# Reshaping a Nanobody Interface on *Porphyromonas gulae* Ribonuclease H

The target was ribonuclease H from *Porphyromonas gulae*, an enzyme that cuts the RNA strand of RNA–DNA hybrids. The binder was a nanobody of 114 residues. Every structure and binding effect described here was computed; nothing was measured.

Target sequence: MYIAFTDGSATTKGRKTGGAAYIILDKNKKVLYENSKGFVGTTNNRMEMLAIISAVAWIPKGNTIRVYTDSRYCIQMFTAETISKEAKNQDLIKLFHKVVRHKRIQFVWVKGHNGDKWNERADRLATTAHAKISRI

Starting nanobody sequence: QVQLVESGGGLVQVGGSLRLSCVVSGSISRPRGMGWYRQAPGKRREMVADITRRGIIAYAGSVKGRFTISRDNAKKTSYLQMNNVKPEDTGVYYCRLVSGISYWGQGTQVTVSS

Predicted structure:
Amino acid sequence: MYIAFTDGSATTKGRKTGGAAYIILDKNKKVLYENSKGFVGTTNNRMEMLAIISAVAWIPKGNTIRVYTDSRYCIQMFTAETISKEAKNQDLIKLFHKVVRHKRIQFVWVKGHNGDKWNERADRLATTAHAKISRI
Amino acid sequence: QVQLVESGGGLVQVGGSLRLSCVVSGSISRPRGMGWYRQAPGKRREMVADITRRGIIAYAGSVKGRFTISRDNAKKTSYLQMNNVKPEDTGVYYCRLVSGISYWGQGTQVTVSS
């Protein structure tokens, strides 16, 4: 069992910068890996989706990952049984279903800013990456 | 005609376990999404767990690590295993089926006593 905490953020102005981050833990809450990256020309929903996709892509096939997210949008889009031709972010939805192949995914929806230290760490990683790309 | 019948509710002590079942009957041959929702007195109905046809699962944070959803497609049944129950788990539990539209069971009462 792998555990992931993910977060993403973006601004709606300027170059539309954003950041995405994920933290991978083992079942004993030891950090196995963490990463973050800044982007331009993006949205908050795209950063949230990419953080989840990256976490799921990191684990080996045949494994289970429990993903903590405060994004109802991501859970809704990634668990939808059908996807409208007019839906946004279809590229990321397709990528998610590709990277989950031969893996087991459990989402846990959490309230944003709920005091959980791992959610807060993921938020800081995403906002730091966002701030870094904003200065470039 | 599609019917969802919940069973397994009742009285359980704090820290105890309960297993809910939901059987789908009627004209649906390939159920897609299945799930469990609950409603405490004076509160909104909230998602507890969902499972897609492909086995992607979503849990409410309040039940993390304590509840497990599963499905048996051959029996058209979903299960909610409730472990280490807490007083806040008290409420009416509704089975949900998504197949084009949402179908709901009549609900089963779960009462957690200290």

Residues are numbered straight along each chain as shown, not by an antibody numbering scheme. Each mutant was built on the template, meaning the best design up to that point, and was compared with it.

## The starting interface

The starting nanobody met the target mainly through CDR2. The backbone of binder residues Ile57 and Tyr59, and of framework residue Gly61, hydrogen-bonded with the backbone of the target strand running from Ile105 to Trp109. The Ile57 and Tyr59 side chains also lay against target Gln106. Nearby, binder Ile56 sat against target Phe96 and Phe107, and Thr52 against target Thr79. Binder Arg32, in CDR1, rested on target Glu81, which also accepted a hydrogen bond from the backbone of binder Arg53. Framework Lys64 leaned on target Tyr68.

## The CDR2 strand and its charged neighbors

The first mutant was I57Q/A58I. Due to these mutations, the predicted interaction was reinforced, and both entered the template. Gln57 kept the backbone hydrogen bonds of Ile57 with target Ile105 and Phe107, and added a hydrogen bond to target Gln106. Ala58 had made only slight contact with target Ile75 and Phe107, whereas Ile58 nestled against Ile75, Thr79 and Phe107. A larger greasy side chain probably suited that patch, though the mutations were not separated. The backbone bond from Arg53 to Glu81 and the contact of Ile56 with Phe96 were lost.

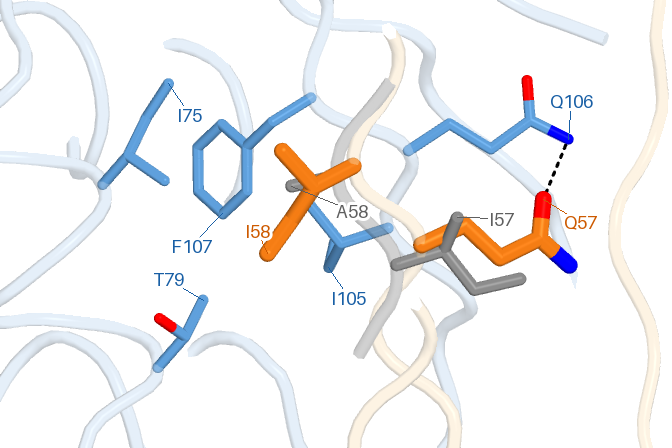
Close-up of I57Q and A58I near target Ile75, Thr79, Ile105, Gln106 and Phe107, with old side chains gray, new ones orange and target residues blue. In every panel, a dashed line is a polar contact in that particular model; only those that persist from model to model count as bonds in the text.

Next came R32E/R53K/Q57N. Binding was examined for this mutant, and the predicted result was a large loss relative to the template, which stayed as it was. In the template, binder Arg32 and Arg53 both formed salt bridges with target Glu81, while Gln57 bonded to Gln106. The mutant could not be placed reliably, so its new contacts are unknown. Glu32 would probably have set a negative charge near the negative Glu81, but the share of each mutation remains open.

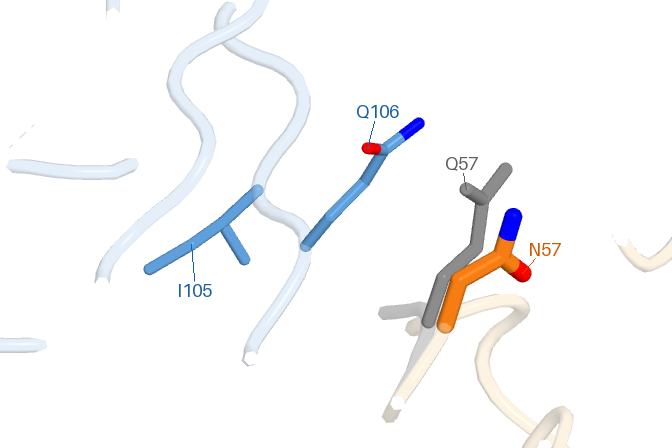
Close-up of Q57N near target Ile105 and Gln106.

The following mutant was R53A/Q57N/Y59R. Owing to these mutations, the modelled complex weakened, and the template was kept. Ala53 still touched target Glu81 but lost the salt bridge. Asn57 kept its backbone bond with Phe107, but not the one with Ile105 or the contacts with Gln106. Arg59 kept the backbone bonds of Tyr59 with Phe107 and Trp109, yet no longer lay against Gln106. It also came close to target Arg66, as did binder Lys64, so repulsion between like charges may have contributed.

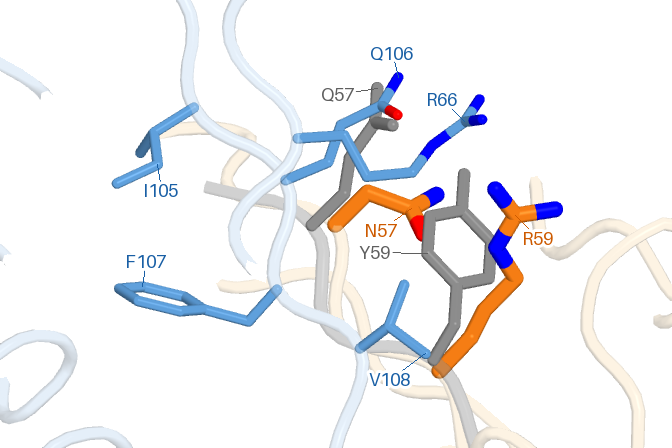
Close-up of Y59R and Q57N near target Arg66, Ile105, Gln106, Phe107 and Val108.

R53L/I58L was tested next. Bearing these substitutions, the binder was predicted to bind with about the same strength, and the template did not change. Leu53 gave up the salt bridge with target Glu81, but its backbone hydrogen-bonded to that residue. Leu58 stayed against Ile75 and Phe107 while losing Thr79. Leucine and isoleucine are similar in size and greasiness, which probably helped position 58 tolerate the swap.

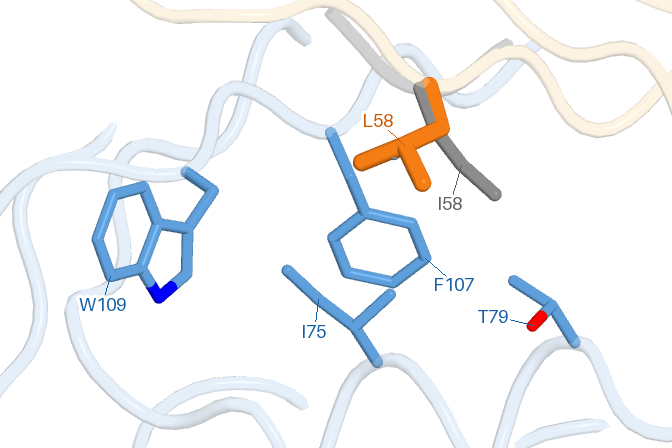
Close-up of I58L near target Ile75, Thr79, Phe107 and Trp109.

## The turn at positions 54 and 55

R54W/G55P altered neighboring residues in CDR2. The predicted effect was strongly unfavorable for binding, and the template stood. Before the change, binder Arg54 only grazed target His97, and Gly55 had equally slight contact with Ile105. No dependable placement was found for the mutant. These weak contacts do not explain so large a predicted loss, although rigid proline may have disturbed the loop.

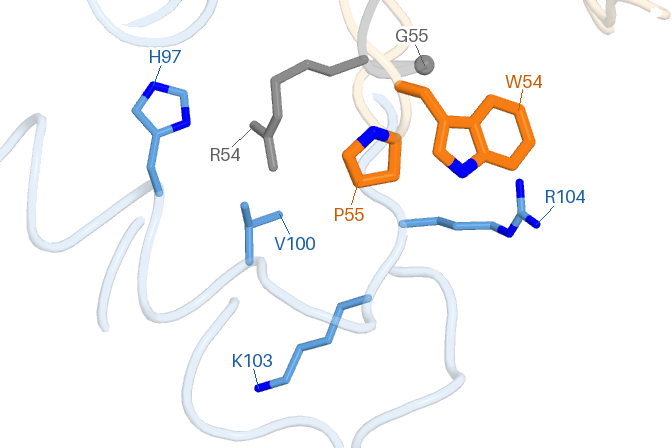
Close-up of G55P and R54W near target His97, Val100, Lys103 and Arg104.

With R54V/I58M, the predicted change in binding was a large decrease, so neither mutation was carried forward. Arg54 had little contact to lose, but Ile58 rested on target Ile75, Thr79 and Phe107. Methionine is also greasy, though more flexible than isoleucine, which may have made it a poorer fit. With no trustworthy pose for the mutant, that remains a tentative reading.

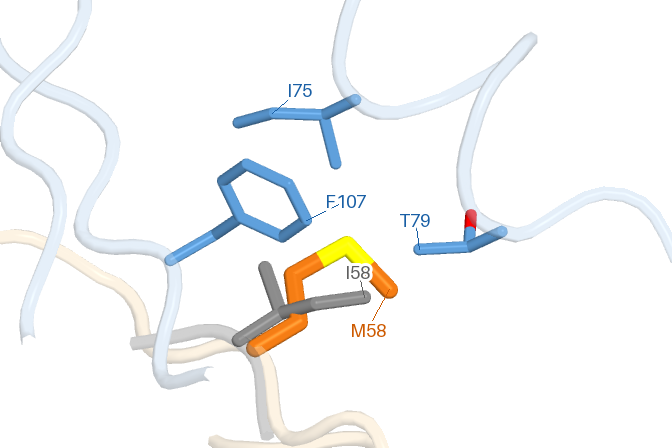
Close-up of I58M near target Ile75, Thr79 and Phe107.

The next mutant was G55F/Q57N. Due to these mutations, the predicted interaction was severely undermined, and the template remained in place. Gly55 had sat at the margin of target Ile105, while Gln57 combined backbone bonds to the strand with a hydrogen bond to Gln106. The model gave no dependable arrangement for Phe55 or Asn57. A bulky phenylalanine in place of glycine may have crowded the turn, but the loss cannot be assigned to either mutation.

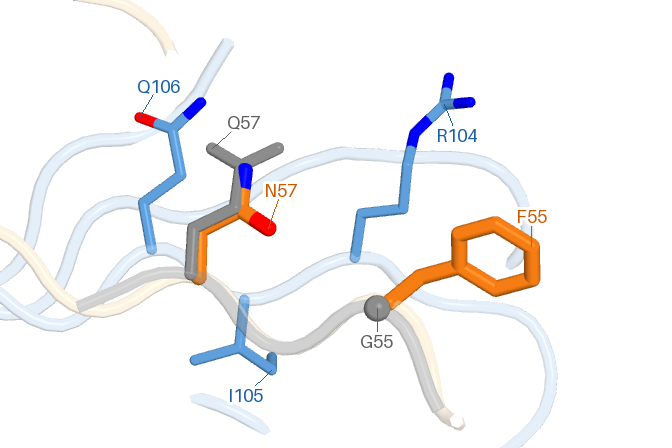
Close-up of Q57N and G55F near target Arg104, Ile105 and Gln106.

R53F/R54Y was then examined for binding, and the predicted result was a loss relative to the template, which was retained. Phe53 made only faint contact with target Glu81, where Arg53 had formed a salt bridge. Tyr54 grazed His97 much as Arg54 had, and Ile56 gained contact with Ile105. The missing positive charge opposite Glu81 may have mattered, although Leu53 had lacked it too without a predicted net loss in its own pairing.

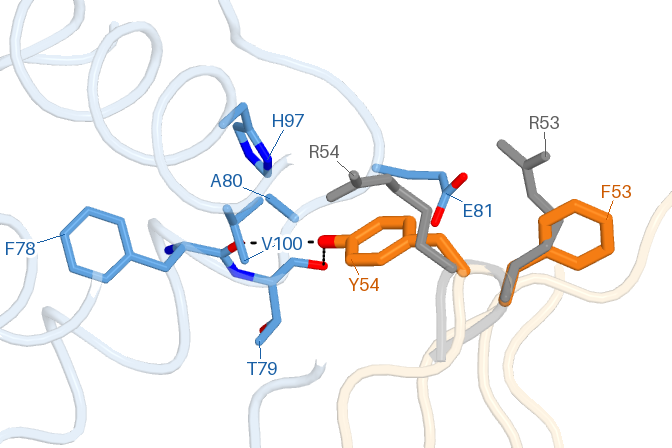
Close-up of R54Y and R53F near target Phe78, Thr79, Ala80, Glu81, His97 and Val100.

## From the greasy patch to Glu81

R54N/I56P changed the turn and the adjoining greasy residue. Owing to these mutations, the modelled complex weakened greatly, and the template was unchanged. Ile56 had rested against target Thr79 and Phe107, while Arg54 had contributed little. The mutant had no reliable pose. Proline is smaller and more rigid than isoleucine, so it probably could not replace the greasy contact, but Asn54 changed at the same time.

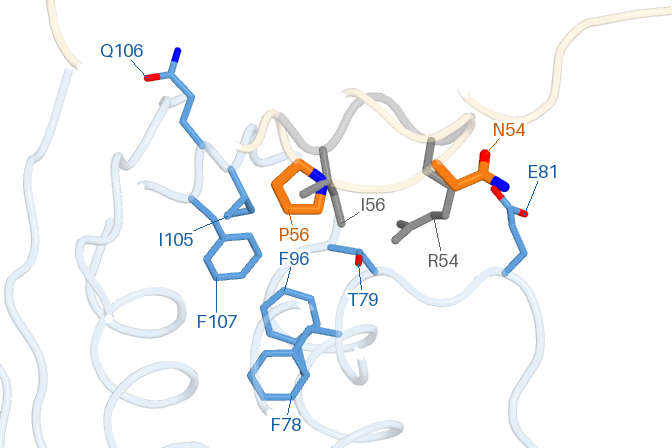
Close-up of I56P and R54N laid onto the earlier design's pose, near target Phe78, Thr79, Glu81, Phe96, Ile105, Gln106 and Phe107.

R32K/G55A came next. Bearing these substitutions, the binder was predicted to bind with roughly unchanged strength, and the template was kept. Lys32 still lay against target Glu81, though without the salt bridge of Arg32. Ala55 touched Ile105 as lightly as Gly55 had, and Arg53 gained contact with Glu81. Lysine's positive charge probably kept position 32 compatible with the acidic Glu81.

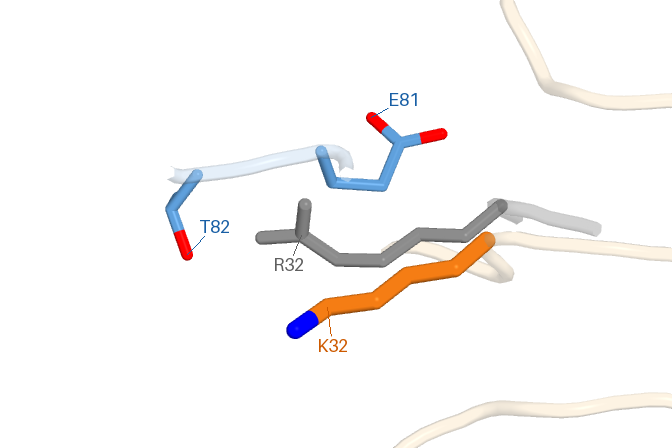
Close-up of R32K near target Glu81 and Thr82.

For R54F/Q57L, the predicted effect was strongly unfavorable for binding, and the template carried on unaltered. Arg54 had only skimmed target His97, whereas Gln57 held backbone bonds with Ile105 and Phe107 and a hydrogen bond to Gln106. Leucine's nonpolar side chain could not form that last bond, a likely cost. The mutant's pose was unreliable, however, and Phe54 may also have contributed.

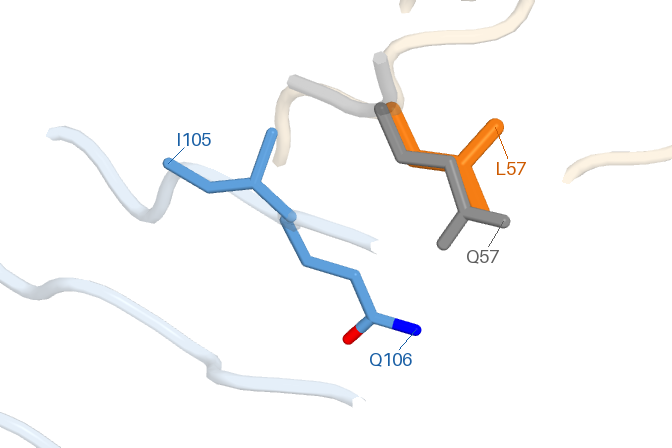
Close-up of Q57L near target Ile105 and Gln106.

## Positions 52 and 59 beside the strand

T52K/Y59F brought changes on either side of the central CDR2 contacts. The predicted change in binding was an increase, and both mutations joined the template. Lys52 lay against target Thr79, as Thr52 had. Phe59 kept the contact with Gln106 and the backbone bonds with Phe107 and Trp109. The listed contacts were therefore the same before and after, and do not explain the gain or show which mutation produced it.

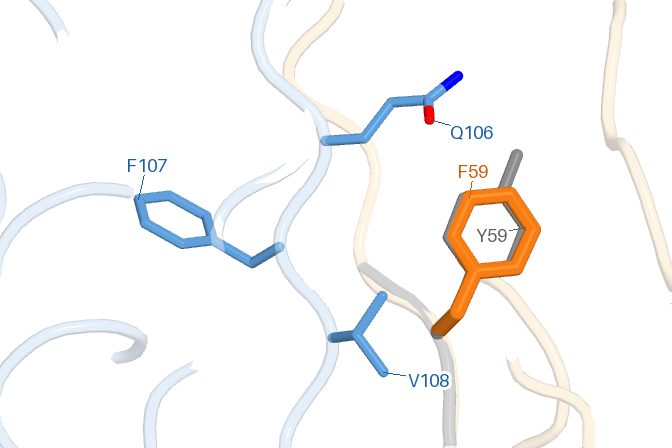
Close-up of Y59F near target Gln106, Phe107 and Val108.

On this new template, R53Q/Q57W was tried. Due to these mutations, the predicted interaction was undermined, and the template stayed. The Arg53 side chain had hydrogen-bonded to the backbone of target Ala80; Gln53 only brushed Thr79 and Ala80. Trp57 kept the backbone bonds with Ile105 and Phe107 and spread over Arg104 and Gln106, but lost the hydrogen bond to Gln106. Gly55 gained a backbone bond with Ile105, while Ile56 lost Thr79. The lost polar contacts probably outweighed the gains.

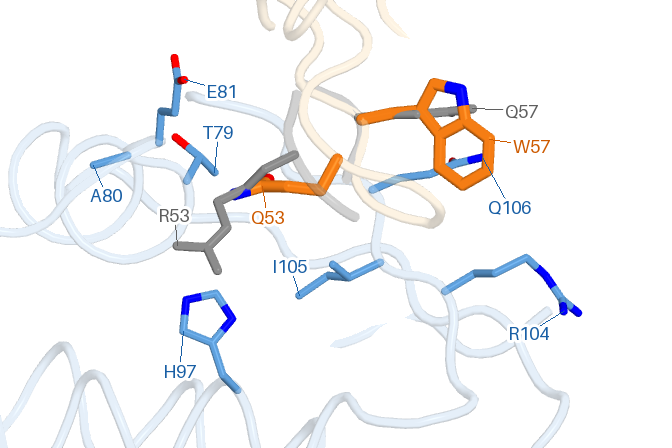
Close-up of Q57W and R53Q near target Thr79, Ala80, Glu81, His97, Arg104, Ile105 and Gln106.

K52Y/I58M was next examined for binding, and the predicted result was a large loss relative to the template, which was not replaced. Tyr52 still rested on target Thr79. Met58 kept Ile75 but exchanged Thr79 for Phe107, and Arg54 gained a hydrogen bond to His97. These modest changes do not account for the size of the predicted loss.

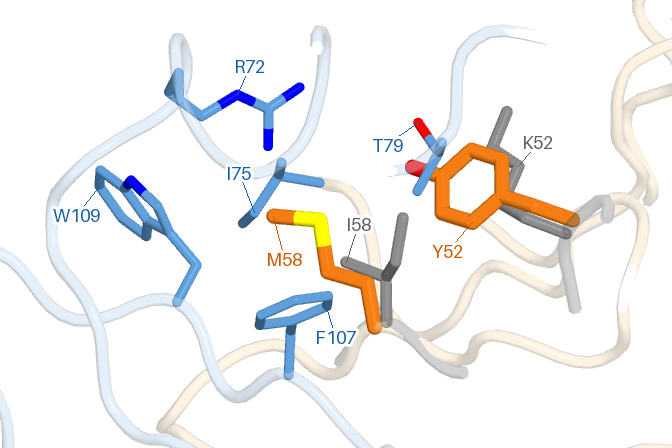
Close-up of I58M and K52Y near target Arg72, Ile75, Thr79, Phe107 and Trp109.

## CDR3 and the aromatic position

R54S/S99A/G100R reached beyond CDR2 into CDR3. Owing to these mutations, the modelled complex strengthened, and all of them entered the template. Ser54 gave up the slight contact of Arg54 with target His97. Positions 99 and 100 had no lasting contact with the target before or after. The contacts thus offer no explanation for the gain, and no single mutation can be credited.

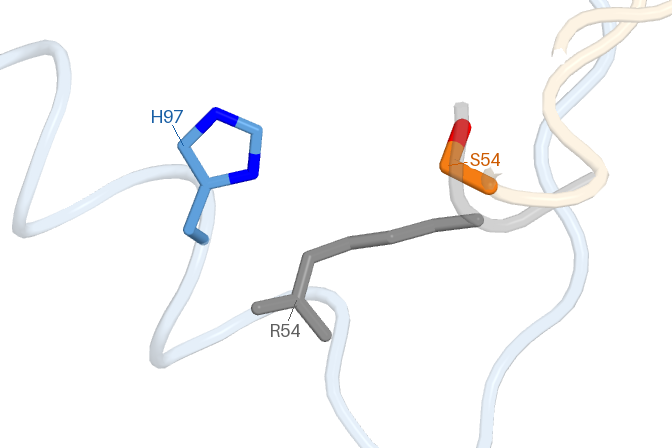
Close-up of R54S near target His97.

Then came R32Q/K52A/F59L. Bearing these substitutions, the binder was predicted to bind much less strongly, and the template was left alone. Gln32 remained against target Glu81, but Ala52 scarcely met Thr79. Leu59 kept its backbone bond with Phe107 while losing the one with Trp109 and the contact with Gln106. Gln57 also lost its hydrogen bond to Gln106. Leucine lacks phenylalanine's flat aromatic ring, which may have weakened the fit at position 59.

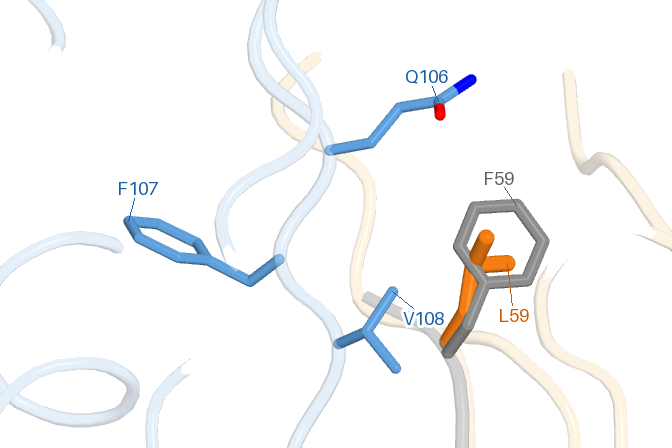
Close-up of F59L near target Gln106, Phe107 and Val108.

For I58R/F59P, the predicted effect was strongly unfavorable for binding, and the template was not altered. Ile58 had lain against target Ile75 and Thr79, and Phe59 had joined backbone bonds with contact to Gln106. No trustworthy pose was available for the mutant. A charged arginine was probably a poor replacement for a greasy side chain beside Ile75, but Pro59 could also have been responsible.

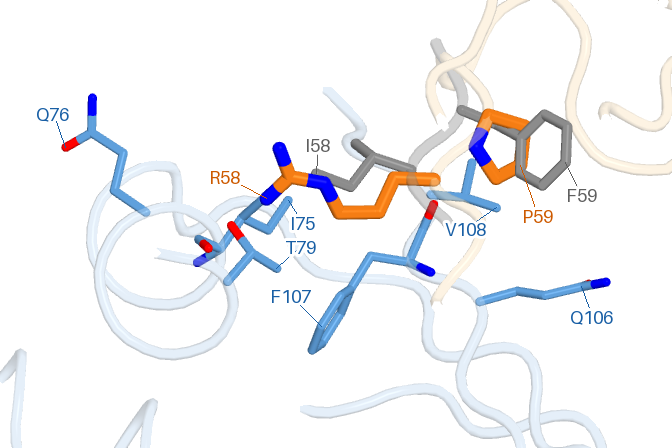
Close-up of F59P and I58R laid onto the earlier design's pose, near target Ile75, Gln76, Thr79, Gln106, Phe107 and Val108.

With R53H/F59S, the predicted change in binding was a large decrease, and the template was preserved. His53 had only marginal contact with target Glu81 in place of the salt bridge of Arg53. Ser59 kept the backbone bonds with Phe107 and Trp109 but lost contact with Gln106, while Ile58 gained Phe107. Serine's small polar side chain probably could not replace the aromatic ring, though His53 may have shared in the loss.

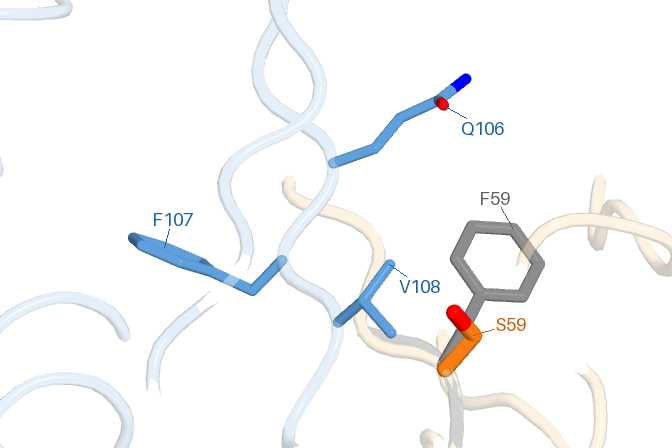
Close-up of F59S near target Gln106, Phe107 and Val108.

## The assembled interface

The best design overall carried T52K/R54S/I57Q/A58I/Y59F/S99A/G100R, and its predicted binding was far stronger than that of the starting nanobody. Confidence in the modelled interface was moderate.

Final nanobody sequence: QVQLVESGGGLVQVGGSLRLSCVVSGSISRPRGMGWYRQAPGKRREMVADIKRSGIQIFAGSVKGRFTISRDNAKKTSYLQMNNVKPEDTGVYYCRLVARISYWGQGTQVTVSS

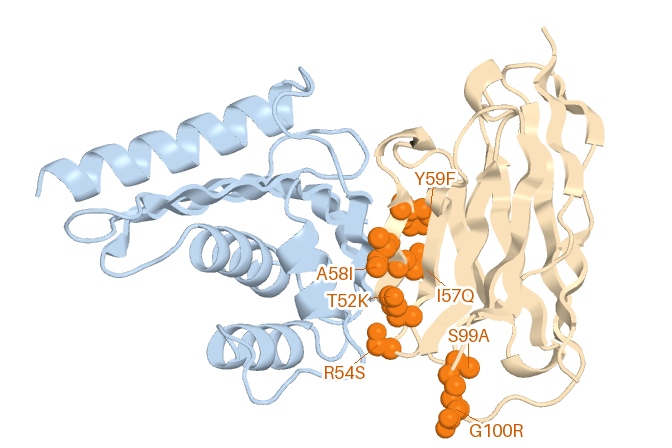
The whole final complex, with the target pale blue, the binder pale orange and the side chains that differ from the start shown as orange spheres.

## What this target wants from a binder

The predictions favor a CDR2 that pairs with the target strand from Ile105 to Trp109 through its backbone and fills the neighboring surface with well-matched side chains. Because mutations were always tested together, the lessons for single positions remain tentative.

At position 59, they favor an aromatic residue: tyrosine served, and phenylalanine appeared in a better design. Arginine, leucine, proline and serine all occurred in mutants predicted to be worse, even where backbone bonds survived. At position 57, they favor glutamine, which combined backbone pairing with a hydrogen bond to target Gln106. Asparagine, leucine and tryptophan appeared only in losing combinations.

Positions 56 and 58 face greasy surface, and isoleucine is favored at both. Leucine was tolerated at 58, but methionine and arginine there, and proline at 56, came with large predicted losses.

Near target Glu81, a positive charge is the safer choice. Arginine or lysine suited position 32, while glutamate and glutamine appeared in poor combinations. Arginine is favored at 53; leucine was tolerated in one pairing, but no other replacement avoided a predicted loss. At position 52, lysine belonged to an improved design, whereas alanine and tyrosine did not.

The turn calls for caution. Glycine or alanine was acceptable at 55, while proline and phenylalanine accompanied large losses. Serine at 54 was part of a gain, but the contacts do not reveal why. The same uncertainty covers the CDR3 changes, so they are better treated as part of a successful combination than as rules.